Interviewer: How does a small helical protein grip a surface where greasy side chains sit among charges and exposed backbone? Our target is a SnoaL-like domain-containing protein from Actinomycetes.

The target sequence: MSTRTTRQTVEDFFSAFGAGDLDTVKNLFAPTIDFTVHGSSAVPWAGTRHTRDELDTFFPTFAALGPATEYTIHQIVVDGEHAVALGHNEFPVLATGKSFSNDFALHFTVQNGQITRYQMYEDTYAVDQAFTPTN

The starting minibinder: SLREAVRRAADEALRRADEFKGPRVEELKRRVREAVEKGPEEAAAVLSMASQLLVSPELRELFER

Co-folded model of the target and the binder:
């Protein structure tokens, strides 16, 4: 029996995530994980999660955003168990009426076809500013 | 209002779902409809994630596989 490759696992993640298929997304993760998106307390999805089930606290936070105005994946770089997806996104923030424009590098570690580590590297200043009200 | 904006975005997503191919199109439509029925916050989350698909050729290609 063959196990999903690192590239296949990451591509399946983006496909399911972009479809809002949360059950499929969660099942791509190992039961115990290191899942981190850095950000200020103004950013509702920021923080670290350590289990697959804790991802139920991550996905609902996207209610803070309006529809994306841009989303691209320029490259997925794979080396063994590691992959880095390089991309760009733009979203309006509903509560402030501001938008962020953000380049990201999303690092995955994949073992036995399951994601064990997820680390977002992105423009946390741009995201924080979009969530910060204008005086 | 959020409720009105969500309804507009949901109608657009449902209308555009027929532009996509593959076995997951009907599941996507079902998820959007179910989210709208649960309330505007749940719909907003689902629609913000699905909106990436509507604006990204790369995600569309992966979705249609």
């Amino acid at each position: 029996m063959s196990t999903r490759t690192t590239r296949q696992t990451v591509e399946d993640f983006f496909s399911a995530f972009g479809a809002g298929d949360l059950d499929t997304v969660k099942n791509l993760f190992a039961p115990t994980i290191d899942f981190t998106v850095h950000g200020s307390s103004a950013v509702p999805w920021a923080g670290t999660r350590h289990t697959r089930d804790e991802l139920d606290t991550f996905f609902p936070t996207f209610a803070a955003l309006g529809p994306a105005t841009e989303y691209t994946i320029h490259q997925i770089v794979v080396d063994g168990e590691h992959a880095v997806a390089l991309g760009h996104n733009e979203f309006p923030v509903l509560a402030t009426g501001k938008s962020f424009s953000n380049d990201f590098a999303l690092h995955f570690t994949v073992q036995n076809g399951q994601i064990t580590r997820y680390q977002m590297y992105e423009d946390t200043y741009a995201v924080d500013q979009a969530f910060t009200p204008t005086n | 209002s959020l409720r009105e904006a969500v309804r507009r975005a949901a109608d657009e997503a449902l209308r555009r779902a027929d532009e996509f191919k593959g076995p997951r199109v009907e599941e996507l439509k079902r998820r959007v409809r179910e989210a709208v029925e649960k309330g505007p916050e749940e719909a907003a989350a689902v629609l913000s994630m699905a909106s990436q698909l509507l604006v990204s050729p790369e995600l569309r290609e992966l979705f249609e596989r």

Designer: It has to cover the nonpolar patches while giving polar groups partners. All structures and binding effects here are computed, with none measured.

Interviewer: Does Gln52→Met make the binder stickier?

Designer: Yes, stickier in the prediction, so it becomes the baseline. In the binder's third helix, Met52 meets the same target rings as glutamine: Phe17, Tyr71 and Phe91. A flexible, nonpolar chain probably suits them better than an amide that must shed water.

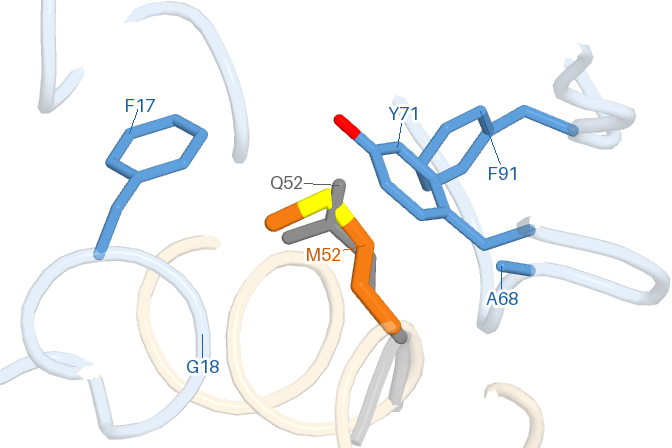
Gln52→Met near target Phe17, Tyr71 and Phe91, with the old side chain gray, the new orange and the target blue. Only one of the repeated predictions is pictured each time, with dashes for its possible hydrogen bonds; the discussion ignores those that don't recur across predictions.

Interviewer: Can Leu53→Tyr out-bind the baseline?

Designer: No, it is predicted to fall short. Leucine rests against target Gly18, which tyrosine only grazes. The rigid ring may fit that spot poorly.

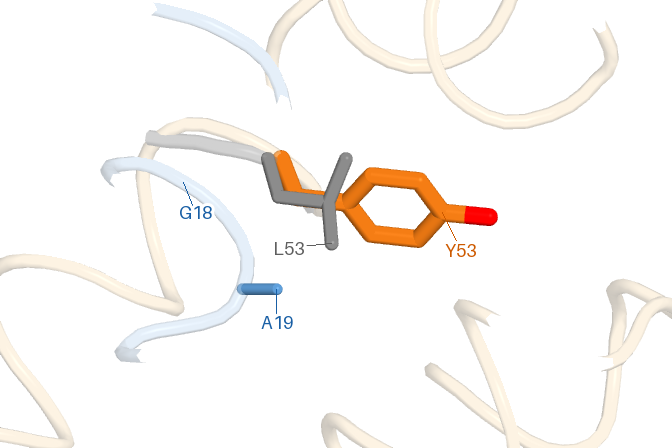
Leu53→Tyr beside target Gly18 and Ala19.

Interviewer: Would Glu58→Tyr be a step backward?

Designer: More like standing still, by prediction. In the binder's fourth helix, tyrosine keeps glutamate's contact with target Ile73 but loses Thr72. The baseline keeps glutamate.

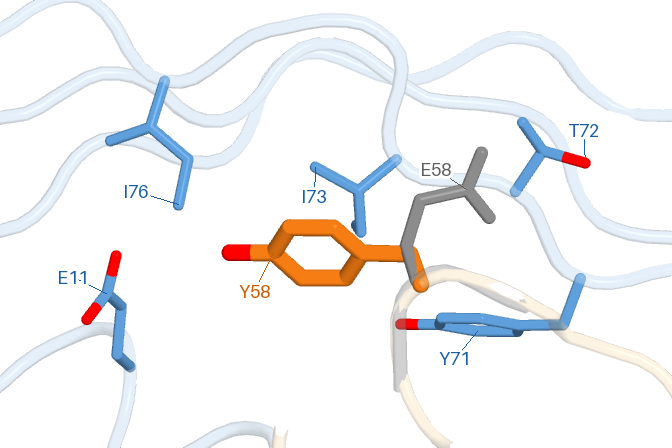
Glu58→Tyr near target Thr72 and Ile73.

Interviewer: Which way does binding move with Arg31→Asn + Ser51→Met + Leu62→Val?

Designer: Sharply downward in the model, with no reliable placement of the binder. Arg31 pairs with target Asp21, Ser51 hydrogen-bonds to target Ala68's backbone, and Leu62 leans on target Glu11. Losing any of these could contribute.

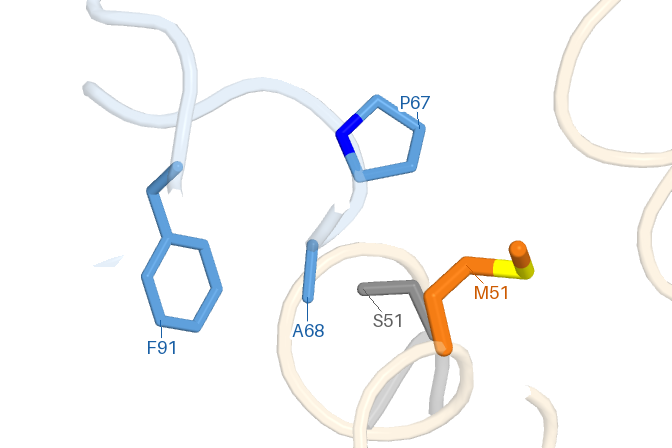
Ser51→Met near target Pro67, Ala68 and Phe91.

Interviewer: Is the Ser56→Ile variant predicted to bind less well than the baseline?

Designer: Yes, much weaker binding is predicted, and the pose becomes uncertain. This loop serine hydrogen-bonds to target Tyr71's backbone. A branched, greasy residue may sit badly against the polar edge of that strand.

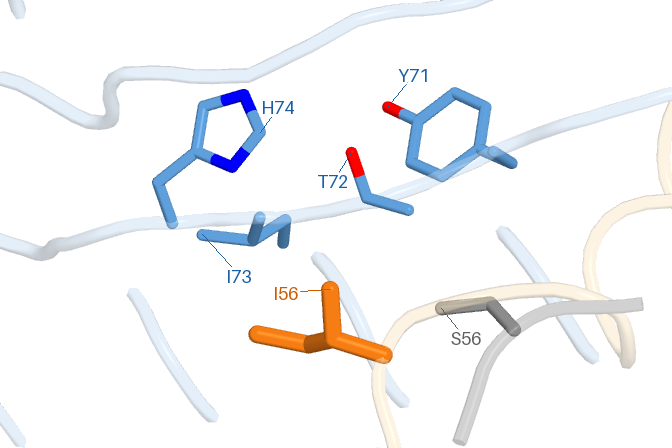
Ser56→Ile laid onto the earlier pose, near target Tyr71 and Ile73.

Interviewer: Explain what Met49→Pro does.

Designer: It severely impairs predicted binding. Methionine reaches target Phe17, Leu22 and Phe62, proline only Phe17, and binder Ser48 loses its bond to Phe62's backbone. Proline lacks a backbone NH, so it probably disturbs the third helix too.

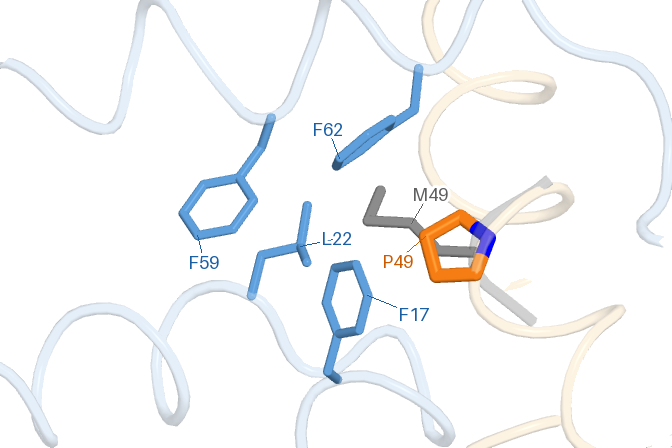
Met49→Pro near target Phe17, Leu22 and Phe62.

Interviewer: Is the binder stickier with Val55→Lys?

Designer: Yes, in the model, and this is the new baseline. The contacts shift from target Glu70 and Tyr71 to Ala68 and Thr69, while binder Ser56 loses its hydrogen bond. That trade doesn't clearly explain the gain.

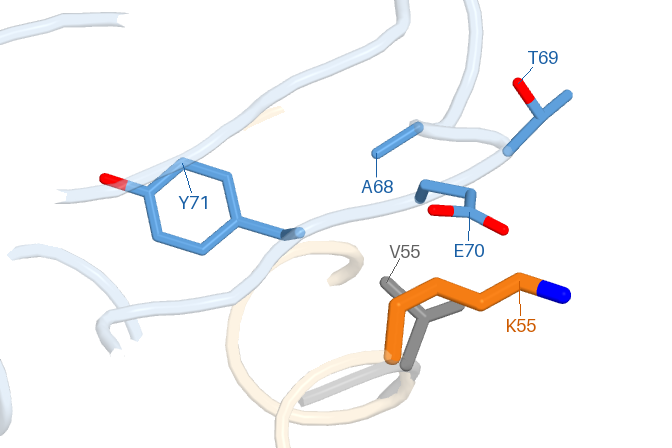
Val55→Lys along target Ala68 to Tyr71.

Interviewer: Can Leu59→Glu beat that baseline?

Designer: No, its predicted binding falls far short. Leucine nestles among target Phe14, Tyr71 and Ile73, and glutamate retains only Ile73. Putting a charge in such oily surroundings is probably costly.

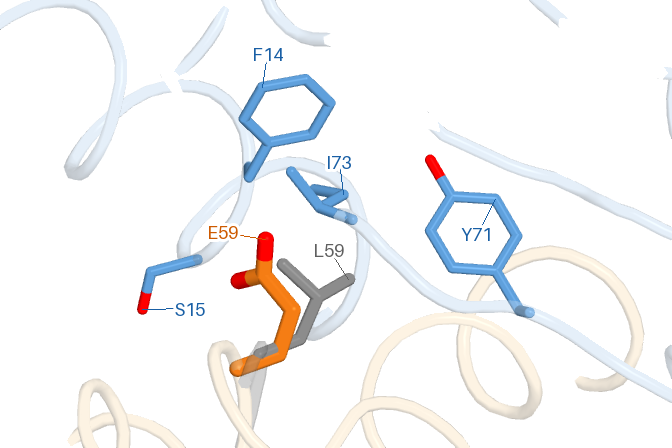
Leu59→Glu near target Phe14, Tyr71 and Ile73.

Interviewer: Would Leu59→Met be a step backward?

Designer: Yes, computed binding worsens greatly. Methionine keeps target Phe14 and Ile73 but misses Tyr71, as glutamate does. Being nonpolar seems insufficient here, and leucine's branched shape probably matters.

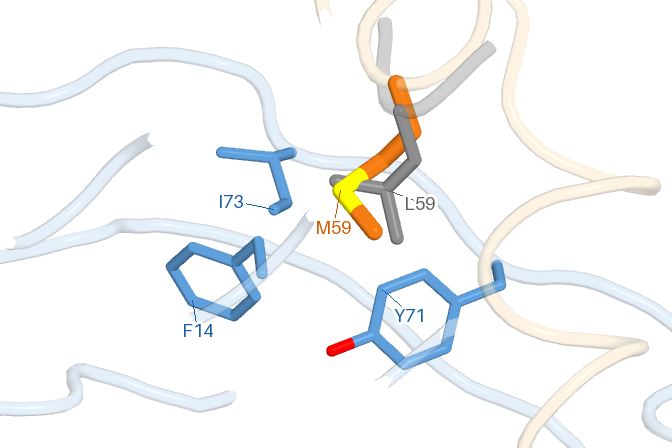
Leu59→Met near target Phe14, Tyr71 and Ile73.

Interviewer: Where does binding go with Ala50→Phe + Ser56→Asp + Glu58→Tyr?

Designer: Upward, the model says, and all three join the baseline. Phe50 preserves alanine's backbone bond with target Gly18. Where serine only touches target Tyr71, Asp56 adds Thr72 and a hydrogen bond to Ile73's backbone. Tyr58 extends beyond target Ile73 to Ile76 and hydrogen-bonds to Glu11. Since Tyr58 alone ties earlier, the mutations may cooperate, but none can be credited separately.

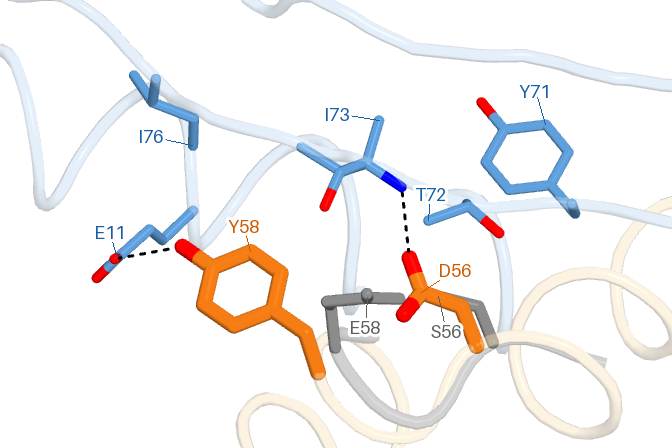
Ser56→Asp + Glu58→Tyr near target Glu11, Ile73 and Ile76.

Interviewer: Should we anticipate a drop in predicted binding from Met52→Gly?

Designer: Yes, weaker binding is predicted. Glycine loses target Phe17 and hardly reaches Tyr71, while binder Met49 and Phe50 also give up contacts. It probably leaves a hollow and loosens the helix.

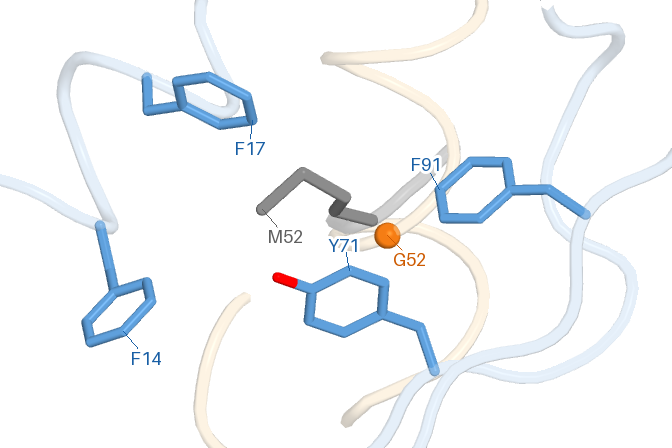
Met52→Gly near target Phe17 and Tyr71.

Interviewer: What does Ala45→Gly do?

Designer: It leaves predicted binding about unchanged. Alanine's contacts with target Phe62 and Ala63 nearly vanish, suggesting its methyl contributes little. Alanine stays.

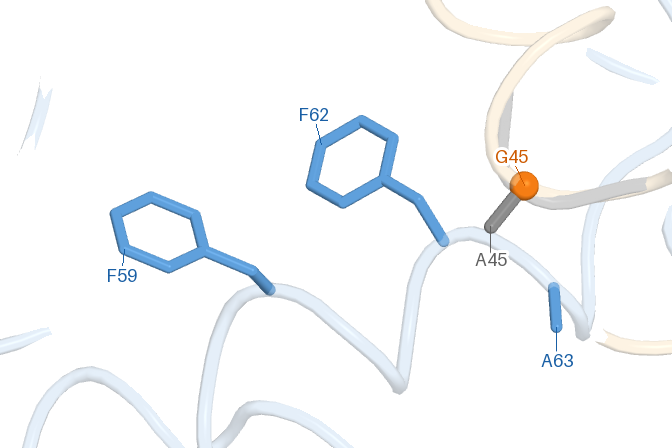
Ala45→Gly near target Phe62 and Ala63.

Interviewer: Does Arg31→Lys + Met49→Glu + Phe50→His make it stickier?

Designer: No, it is predicted to be far less sticky, with no dependable pose. The baseline has Arg31 paired with target Asp21, Phe50's backbone bonded to target Gly18, and Met49 among target Phe17, Leu22, Phe59 and Phe62. A charge in that greasy cluster is a plausible cause, though it isn't isolated.

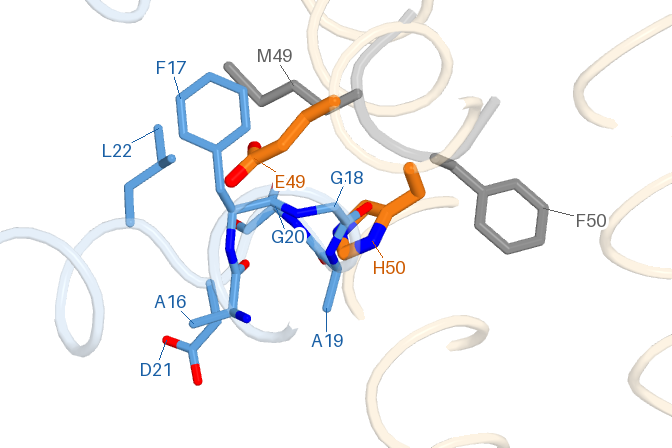
Met49→Glu + Phe50→His laid onto the earlier pose, near target Phe17, Gly18 and Leu22.

Interviewer: Can Phe50→Tyr + Asp56→Glu + Tyr58→Phe out-bind the baseline?

Designer: No, it falls well short in the prediction. Glu56 keeps aspartate's contacts, but Tyr50 loses the backbone bond to target Gly18, and Phe58 has no hydroxyl for target Glu11. Binder Met49 also slips off target Gly18 and Phe62. These losses may add up.

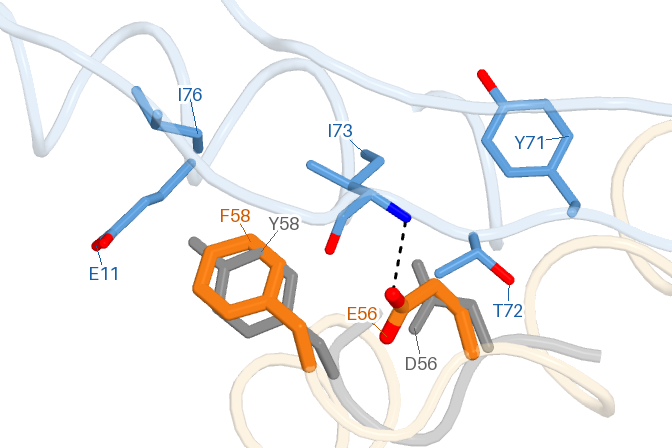
Asp56→Glu + Tyr58→Phe near target Glu11, Ile73 and Ile76.

Interviewer: Would Ala45→Ile set the binder back?

Designer: No, modelled binding stands still, so alanine remains. Isoleucine adds target Pro60 to Phe62 and Ala63. With glycine also tying, size seems unimportant here.

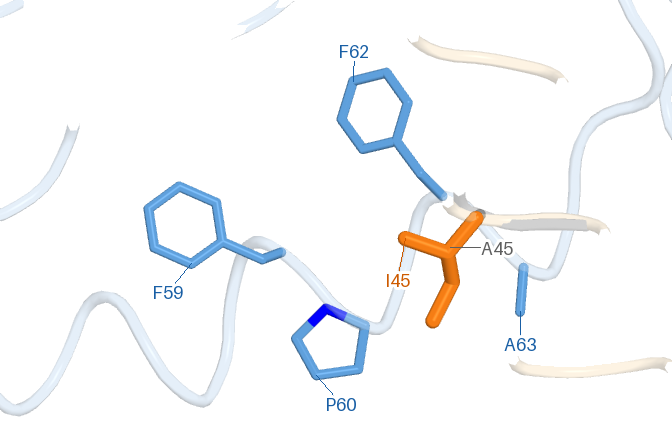
Ala45→Ile near target Pro60, Phe62 and Ala63.

Interviewer: Which direction does Arg31→Lys alone take binding?

Designer: Nowhere; the prediction stays flat and arginine is kept. From the second helix, lysine still touches target Gly20 and Asp21 but loses the salt bridge, which thus looks dispensable. That points to the mutations at 49 and 50 in the earlier triple containing Lys31.

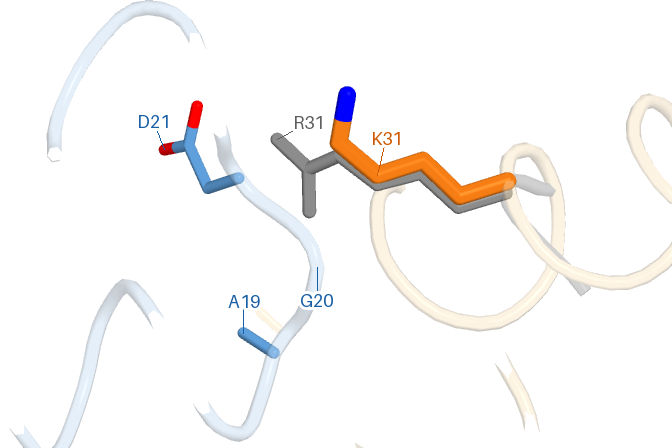
Arg31→Lys near target Gly20 and Asp21.

Interviewer: Would one expect Lys55→Val to bind less well?

Designer: No, comparable binding is expected. Valine holds target Glu70 and Tyr71 but gives up Ala68 and Thr69, including a hydrogen bond to Thr69's backbone. Lysine stays, though its earlier advantage apparently depends on the surrounding residues.

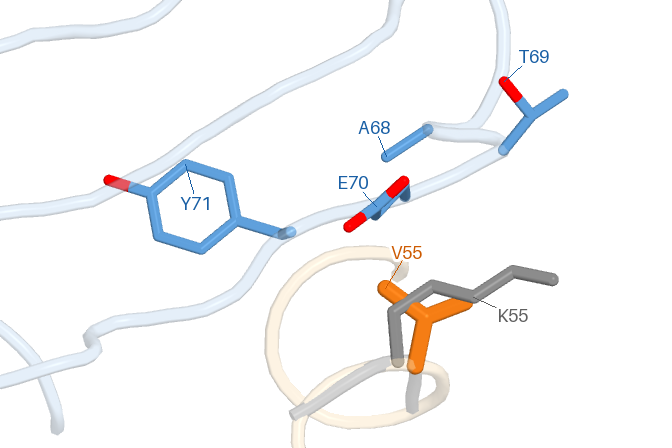
Lys55→Val along target Ala68 to Tyr71.

Interviewer: Explain the effect of Glu41→Phe.

Designer: Computed binding is essentially unchanged, and glutamate remains. The ring settles against target Ala63, which glutamate only brushes, but this spot is probably too peripheral to matter.

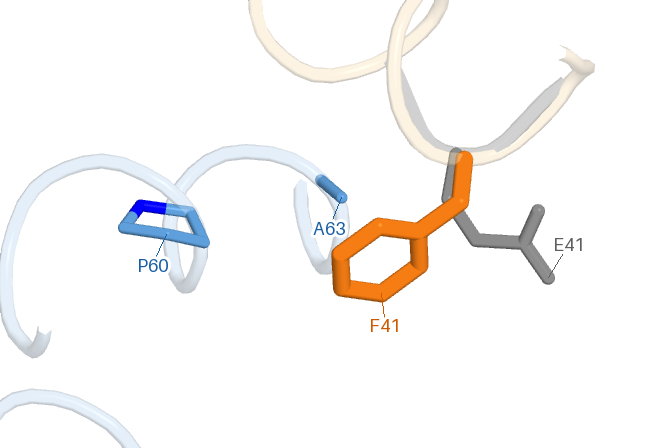
Glu41→Phe near target Pro60 and Ala63.

Interviewer: Does Ala44→Ser make the binder stickier?

Designer: No, about equally sticky by prediction, so alanine stays. Both small residues touch target Ala63, and the hydroxyl gains no hydrogen bond to the target.

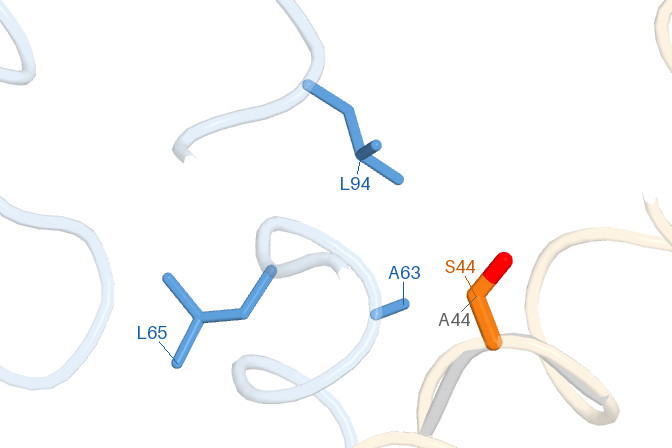
Ala44→Ser near target Ala63 and Leu65.

Interviewer: Which design is best overall?

Designer: The one carrying Ala50→Phe + Gln52→Met + Val55→Lys + Ser56→Asp + Glu58→Tyr. It is predicted to bind far better than the start, with a confidently modelled interface.

Its sequence: SLREAVRRAADEALRRADEFKGPRVEELKRRVREAVEKGPEEAAAVLSMFSMLLKDPYLRELFER

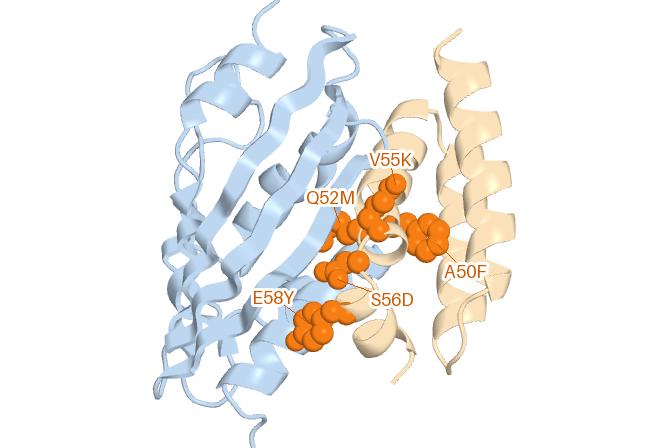
The final complex, target pale blue and binder pale orange, with side chains that differ from the start as orange spheres.

Interviewer: What does this target want from a binder?

Designer: The predictions favor a well-fitted nonpolar core: binder Met49 against target Phe17, Leu22 and Phe62, Met52 against Phe17 and Tyr71, and Leu59 among Phe14, Tyr71 and Ile73. Alongside it, they prefer leucine to tyrosine at 53. They also favor Phe50, Asp56 and Tyr58 as a set, with the latter two hydrogen-bonding to target Ile73's backbone and Glu11. Binder positions 31, 41, 44, 45 and, in the final setting, 55 tolerate the single swaps tried. The predictions argue against proline at 49, glycine at 52, isoleucine at 56, and either a charge or methionine in place of Leu59.